# A minibinder for a DsrE family protein

The target, a DsrE family protein from the Terrabacteria group: MASKVFALVSSGDREAALEVGLVYPLNAAKKGWMDEVKVIFFGPSERVAANDVEVQGRVKELLEAGVEVLACKWCADRMGITGKLEAAGIKVVYVGSIISDLLKEGWASLTF

The starting binder: SNEEDSIFSEGEIELMAEIYEETKDDNLDGFEEAVFAHFFAGIQRLGVSGDNVAEMMDALFEFLDEVFENDLSKEEVEELLEELVEKYEEIMS

Computed backbone of the complex, before any changes:
Amino acid sequence: MASKVFALVSSGDREAALEVGLVYPLNAAKKGWMDEVKVIFFGPSERVAANDVEVQGRVKELLEAGVEVLACKWCADRMGITGKLEAAGIKVVYVGSIISDLLKEGWASLTF
Amino acid sequence: SNEEDSIFSEGEIELMAEIYEETKDDNLDGFEEAVFAHFFAGIQRLGVSGDNVAEMMDALFEFLDEVFENDLSKEEVEELLEELVEKYEEIMS
């Protein structure tokens, strides 16, 4: 039974992130539902994270709760938003090997 | 193998190509979102080994580069998605 989870947040809809995709990871970390939690922004959601102040506030809460927050560098570079994501505290990295490692380590994955 | 053994079914390929056509005169966000959603749903459904995921994501990004760098028809996108499925079958074999 997995005790660690990473959330893949891809939707370009800000309400999907605010009401679902970032809510579960925050609660899981703060309430100890899982031993370790990560969030990975991927694709259109990266525009939302780069530009939406309320989403950025939720990212800050995640970081304060000890959740590592990553974004796909391939997507971010193509969209030209790497600097904005980094300013919000998001680590912009190539995520393919990271996701592979998380899956090999037995992490549960959730896609929003 | 059948459609349940593919990362993308024929129906999903048709749907993604239709979304491409609907969004290609904008920023393709709807298409990109659909591609990633179906990709990760397929990874989960098939229980794809973590050993294969990085290579499959590299192939996914090469496909997306082709789409974003060219003015493709809907039919060309369908053909590229079919080629991507074949490559995924090779990786997972």

The site has a hydrophobic centre around target L8, F42 and I99, bordered by S10, S11, P44 and R47. Target W74 and R78 form one flank, and S100, L103 and K104 another. The binder covers this surface with helices 2 and 3.

All structures and binding changes here are computational predictions, not observations. Each variant is compared with its parent, the best design up to that point.

## The centre and its border

What's the verdict on D29Q+A54V+F61D+F68M? Very unfavourable, with much weaker binding predicted. In the parent, binder D29 pairs with target R47, and binder A54 makes a backbone hydrogen bond to target S100. Binder F61 rests against target F42, C72 and W74, and binder F68 against target W74 and R78. The variant cannot be placed reliably. Burying a charge at position 61 is a plausible cause, but any of the changes could contribute. None is kept.

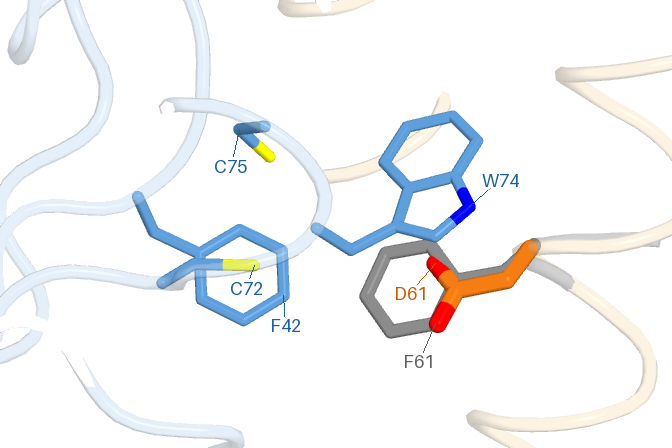
F61D laid onto the parent's pose near target F42, C72, W74 and C75, with the old side chain gray, the new one orange and target residues blue. The close-ups each come from a single predicted structure, whose polar contacts are dashed; a bond that most other predictions lack is treated as absent in the text.

Might E32N+F40L+A54R+F61L be expected to bind more poorly? Yes, far poorer binding is expected, so the parent stays. The changes remove the charge that pairs binder E32 with target R78, shrink two rings that cover target F42, and add bulk near target S100. With no dependable pose for the variant, these possible costs cannot be separated.

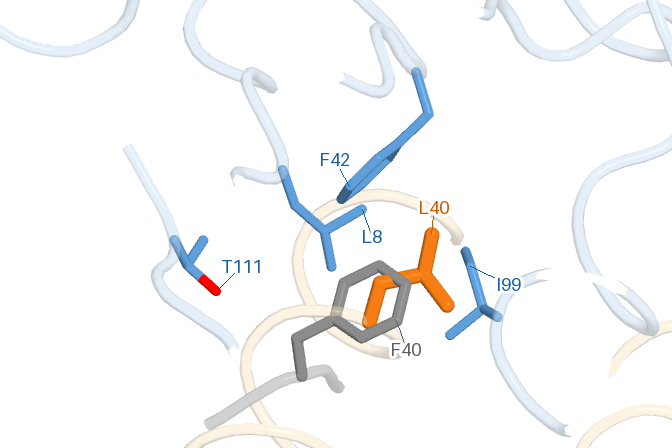
F40L beside target L8, F42, I99 and T111.

Would E33D bind more weakly than the parent, or more strongly? More weakly, the prediction says, and E33 stays. This binder glutamate hydrogen-bonds to target S11 and the G12 backbone while lying against target P44. Aspartate keeps the charge but is one carbon shorter, so reach probably matters, although the variant's pose is uncertain.

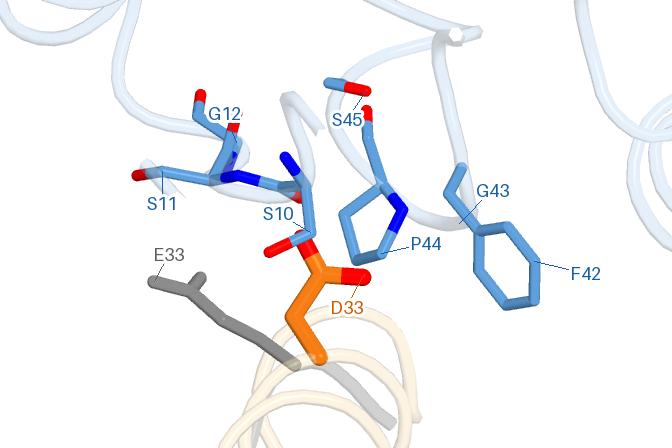
E33D laid onto the parent's pose near target S11, G12 and P44.

## Around target R78

What's the verdict on E32M? Favourable: predicted binding improves, and this variant becomes the parent. Binder E32 lies against target P44 and forms a salt bridge with R78, whereas methionine only grazes target P44, W74 and M79. Meanwhile, binder D65 gains a salt bridge with target R78 and a hydrogen bond to target W74. A nonpolar side chain may suit these neighbours while freeing the arginine for another partner.

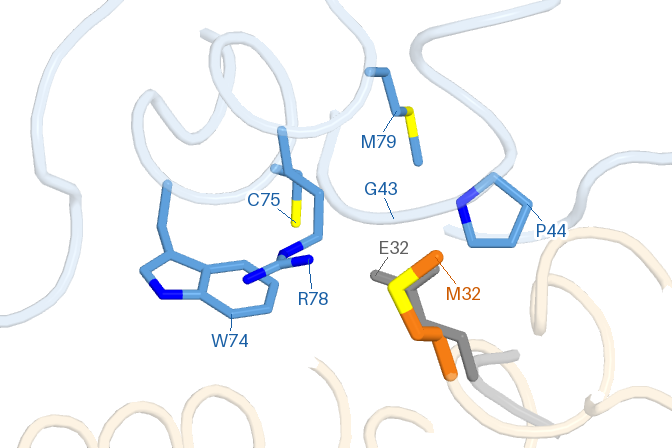
E32M among target P44, W74, R78 and M79.

Might E69D be expected to weaken binding? No; the variant is predicted to bind better, and the change is kept. Binder E69 has no lasting contact with the target, but D69 forms a salt bridge with target R78. The shorter, less flexible acid probably holds its charge in a more useful place.

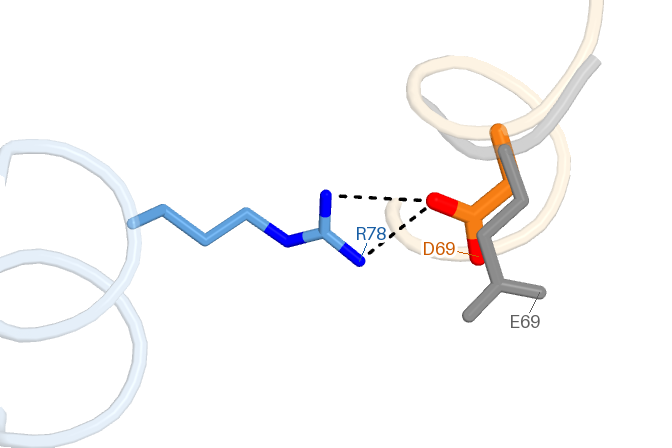
E69D beside target R78.

Would M32E+A37Q+D65A+F68D bind more weakly or more strongly? More weakly, as modelled, so the parent stands. Binder E32 and D68 both pair with target R78, and binder Q37 hydrogen-bonds to target S10. However, the salt bridges from binder D65 and D69 disappear, as do the D65 hydrogen bond and F68 packing at target W74. Binder V53 also loses contacts. The new charge pairs seem not to repay these losses.

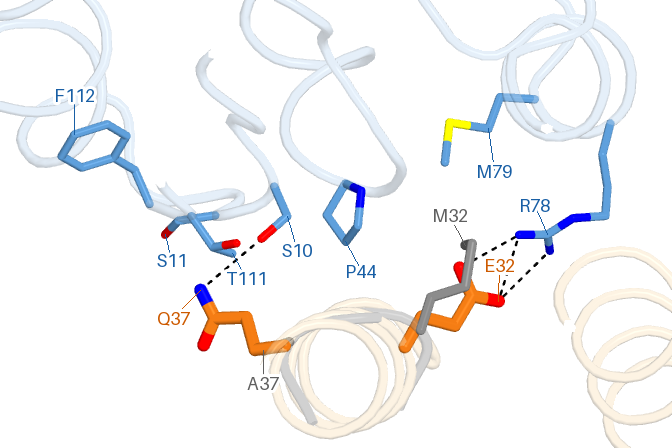
M32E+A37Q with target S10, P44, R78, M79 and F112.

## The strands and nearby helices

What's the verdict on A37Q alone? Favourable, with stronger binding computed, and it joins the parent. Binder A37 makes no steady contact, while glutamine reaches far enough to hydrogen-bond to target S10 and the F112 backbone. That apparently outweighs lost packing between binder D29 and target R47. It also suggests that the previous variant suffers from its other changes.

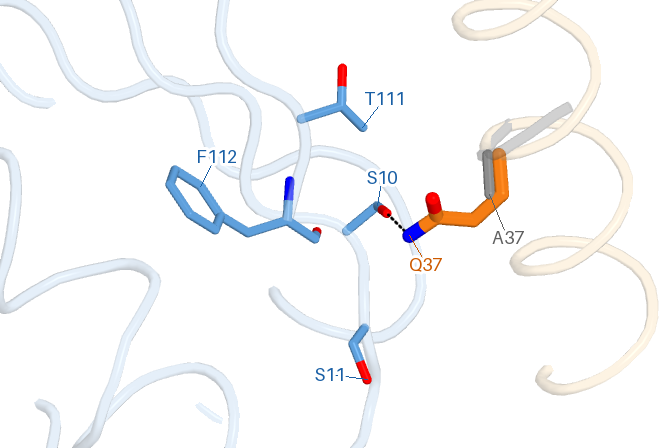
A37Q beside target S10, S11, T111 and F112.

Might D29W+F36L+M57H+F68L be expected to bind more poorly? Yes, much poorer binding is expected, and nothing is carried forward. Tryptophan cannot replace the salt bridge to target R47. The other changes alter side chains that cover target F42, I99 and W74, making them smaller or more polar. No trustworthy pose emerges to show which loss matters most.

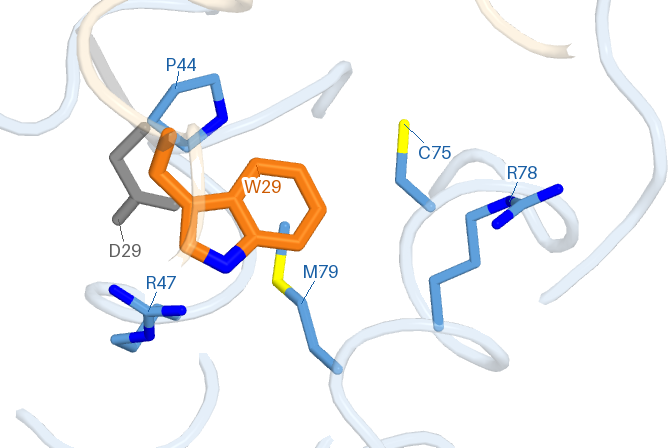
D29W with target P44, R47, R78 and M79.

## Around target S100 and K104

Would D51E bind more weakly or more strongly? Probably neither; the predictions are roughly equal, and D51 stays. Its salt bridge with target K104 gives way to a glancing contact, while binder D29 regains packing against target R47. Either that bridge is worth little or the effects cancel.

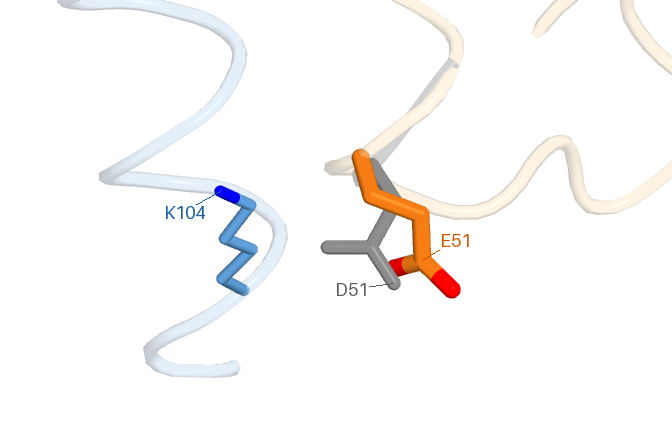
D51E beside target K104.

What's the verdict on G50I? Very unfavourable: predicted binding falls sharply, and glycine is retained. Isoleucine lies against target L103 and K104, but the backbone hydrogen bond to target S100 is lost. So are the links from binder Q37, F40 and D51 to target F112, I99 and K104, respectively. A branched side chain at such a close approach may push the binder out of position.

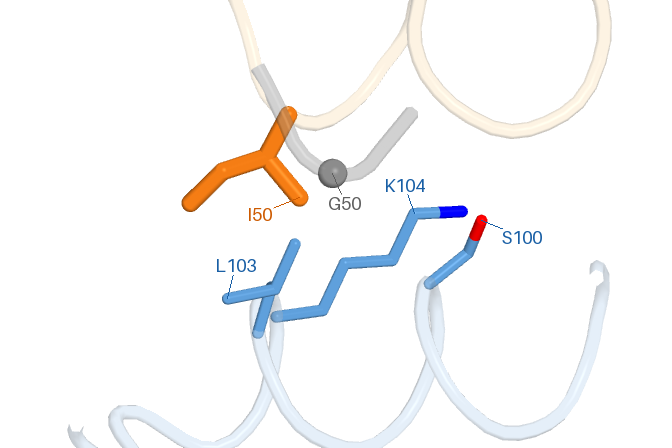
G50I beside target S100, L103 and K104.

## From target F42 to W74

Might V35M+F36Y+F61H+L64M be expected to bind more poorly? No; better binding is predicted, and this variant becomes the parent. Binder Y36 keeps the ring contacts with target F42, G43 and C75. Binder H61 and M64 still meet target W74, though position 61 gives up target F42 and C72. Position 35 has no steady target contact before or after. Binder V53 and A54 take over from M57 at target I99 and G96, respectively. These contacts do not clearly explain the gain, and no single change can claim it.

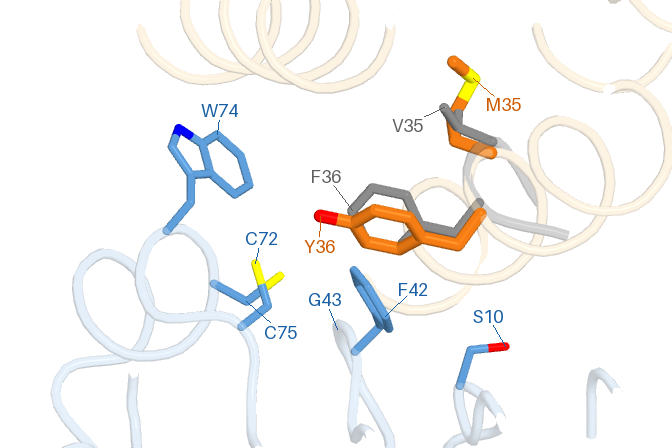
F36Y+V35M with target F42, G43, W74 and C75.

Would D29P+F40L+M64E+D65L bind more weakly or more strongly? Far more weakly, by prediction, so the parent is kept. The acids that pair with target R47 and R78 are removed, the ring over target L8, F42 and I99 is lost, and a charge arrives beside target W74. Proline may also disturb binder helix 2. These remain possible causes, since the variant has no reliable pose.

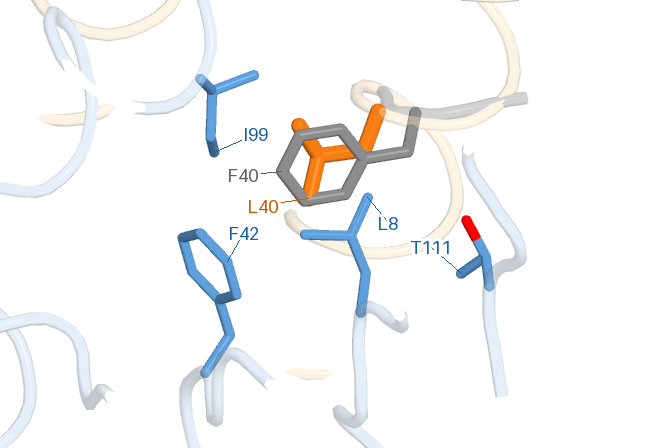
F40L laid onto the parent's pose near target L8, F42, I99 and T111.

## Behind the binding face

What's the verdict on F63M? Neutral. Predicted binding is about the same, and F63 stays. Although this position is on binder helix 3 beside contacting residues, neither side chain steadily engages the target, which probably explains the tolerance.

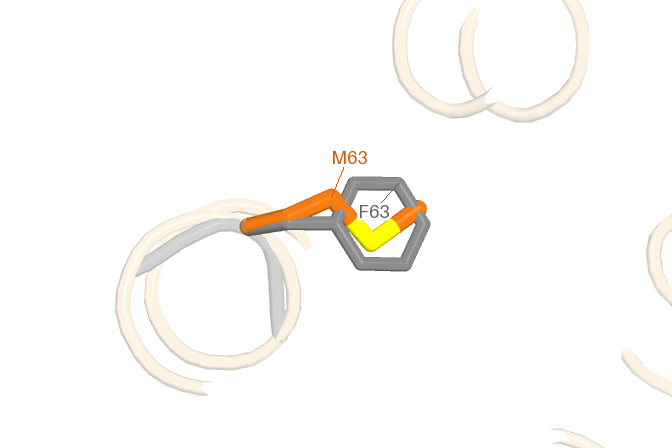
F63M, with no target residue close enough to draw.

Might Y88F be expected to bind more poorly? No; similar binding is expected, and the parent stands. The change removes a hydroxyl on binder helix 4, where neither ring makes a lasting target contact.

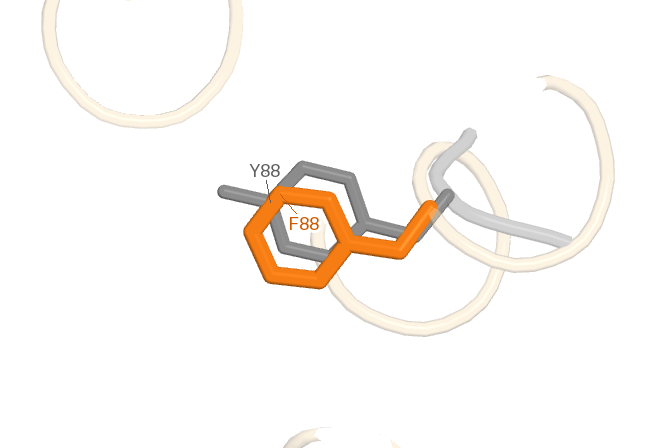
Y88F, with no target residue near enough to show.

## Along target I99 and L103

Would F40L+I43L+V53A+D65S bind more weakly or more strongly? Much more weakly, as computed, and the variant is set aside. Binder L40 still meets target L8 and F42 but misses I99. Binder A53 also loses target I99 and only brushes L103. Binder S65 lacks the hydrogen bond to target W74 and the salt bridge with R78, while binder position 43 stays out of steady contact. Smaller side chains appear to loosen several parts of the interface at once.

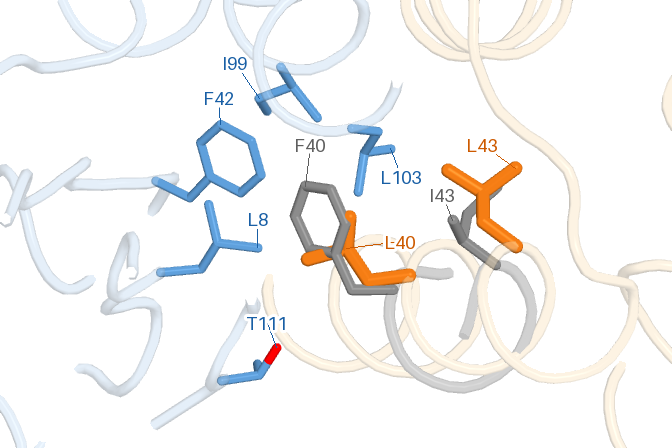
F40L+I43L with target L8, F42, I99 and L103.

What's the verdict on G50E? Unfavourable, with weaker binding predicted, so G50 remains. Glutamate preserves the backbone hydrogen bond to target S100 and adds packing against L103 and K104, yet binder V53 loses target I99. Its flexible chain may crowd this spot less than isoleucine does, which would fit the smaller penalty.

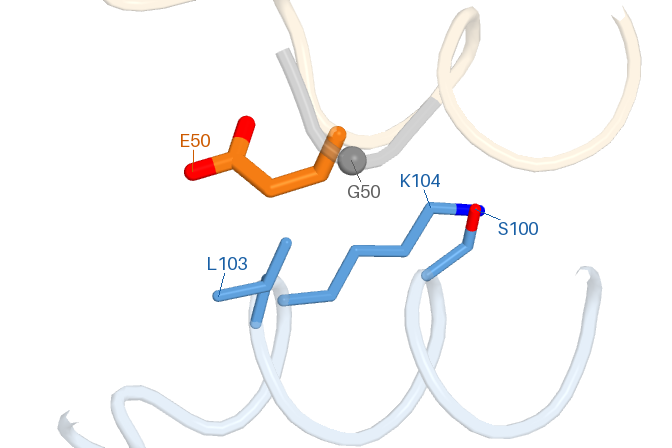
G50E beside target S100, L103 and K104.

## The whole interface

The best design carries E32M+V35M+F36Y+A37Q+F61H+L64M+E69D. It is predicted to bind far better than the starting binder, and its interface is modelled with confidence.

Its sequence: SNEEDSIFSEGEIELMAEIYEETKDDNLDGFMEAMYQHFFAGIQRLGVSGDNVAEMMDALHEFMDEVFDNDLSKEEVEELLEELVEKYEEIMS

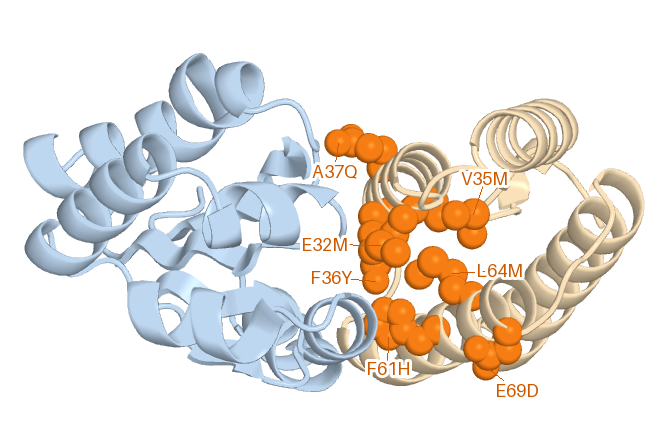
The final complex, with the target pale blue, the binder pale orange and side chains that differ from the start as orange spheres.

At the centre, the predictions favour aromatic rings at binder positions 36 and 40 over target F42, supported by nonpolar binder V53 and M57. Every variant containing F40L fares far worse, though that change is never tested alone. Along the border, they favour methionine at binder position 32 and long hydrogen-bonding side chains at 33 and 37, reaching target S10, S11 and the nearby backbone. Binder D29 keeps its salt bridge with target R47, but its separate value is untested.

On one flank, the favoured arrangement surrounds target W74 with binder H61, M64 and F68, and offers target R78 the binder acids D65 and D69. On the other, it keeps glycine at binder position 50, close to target S100, while either acid serves at 51. The predictions argue against adding bulk at 50 or shortening E33 and, less directly, against trading the packing around target F42 and W74 for charges or much smaller side chains.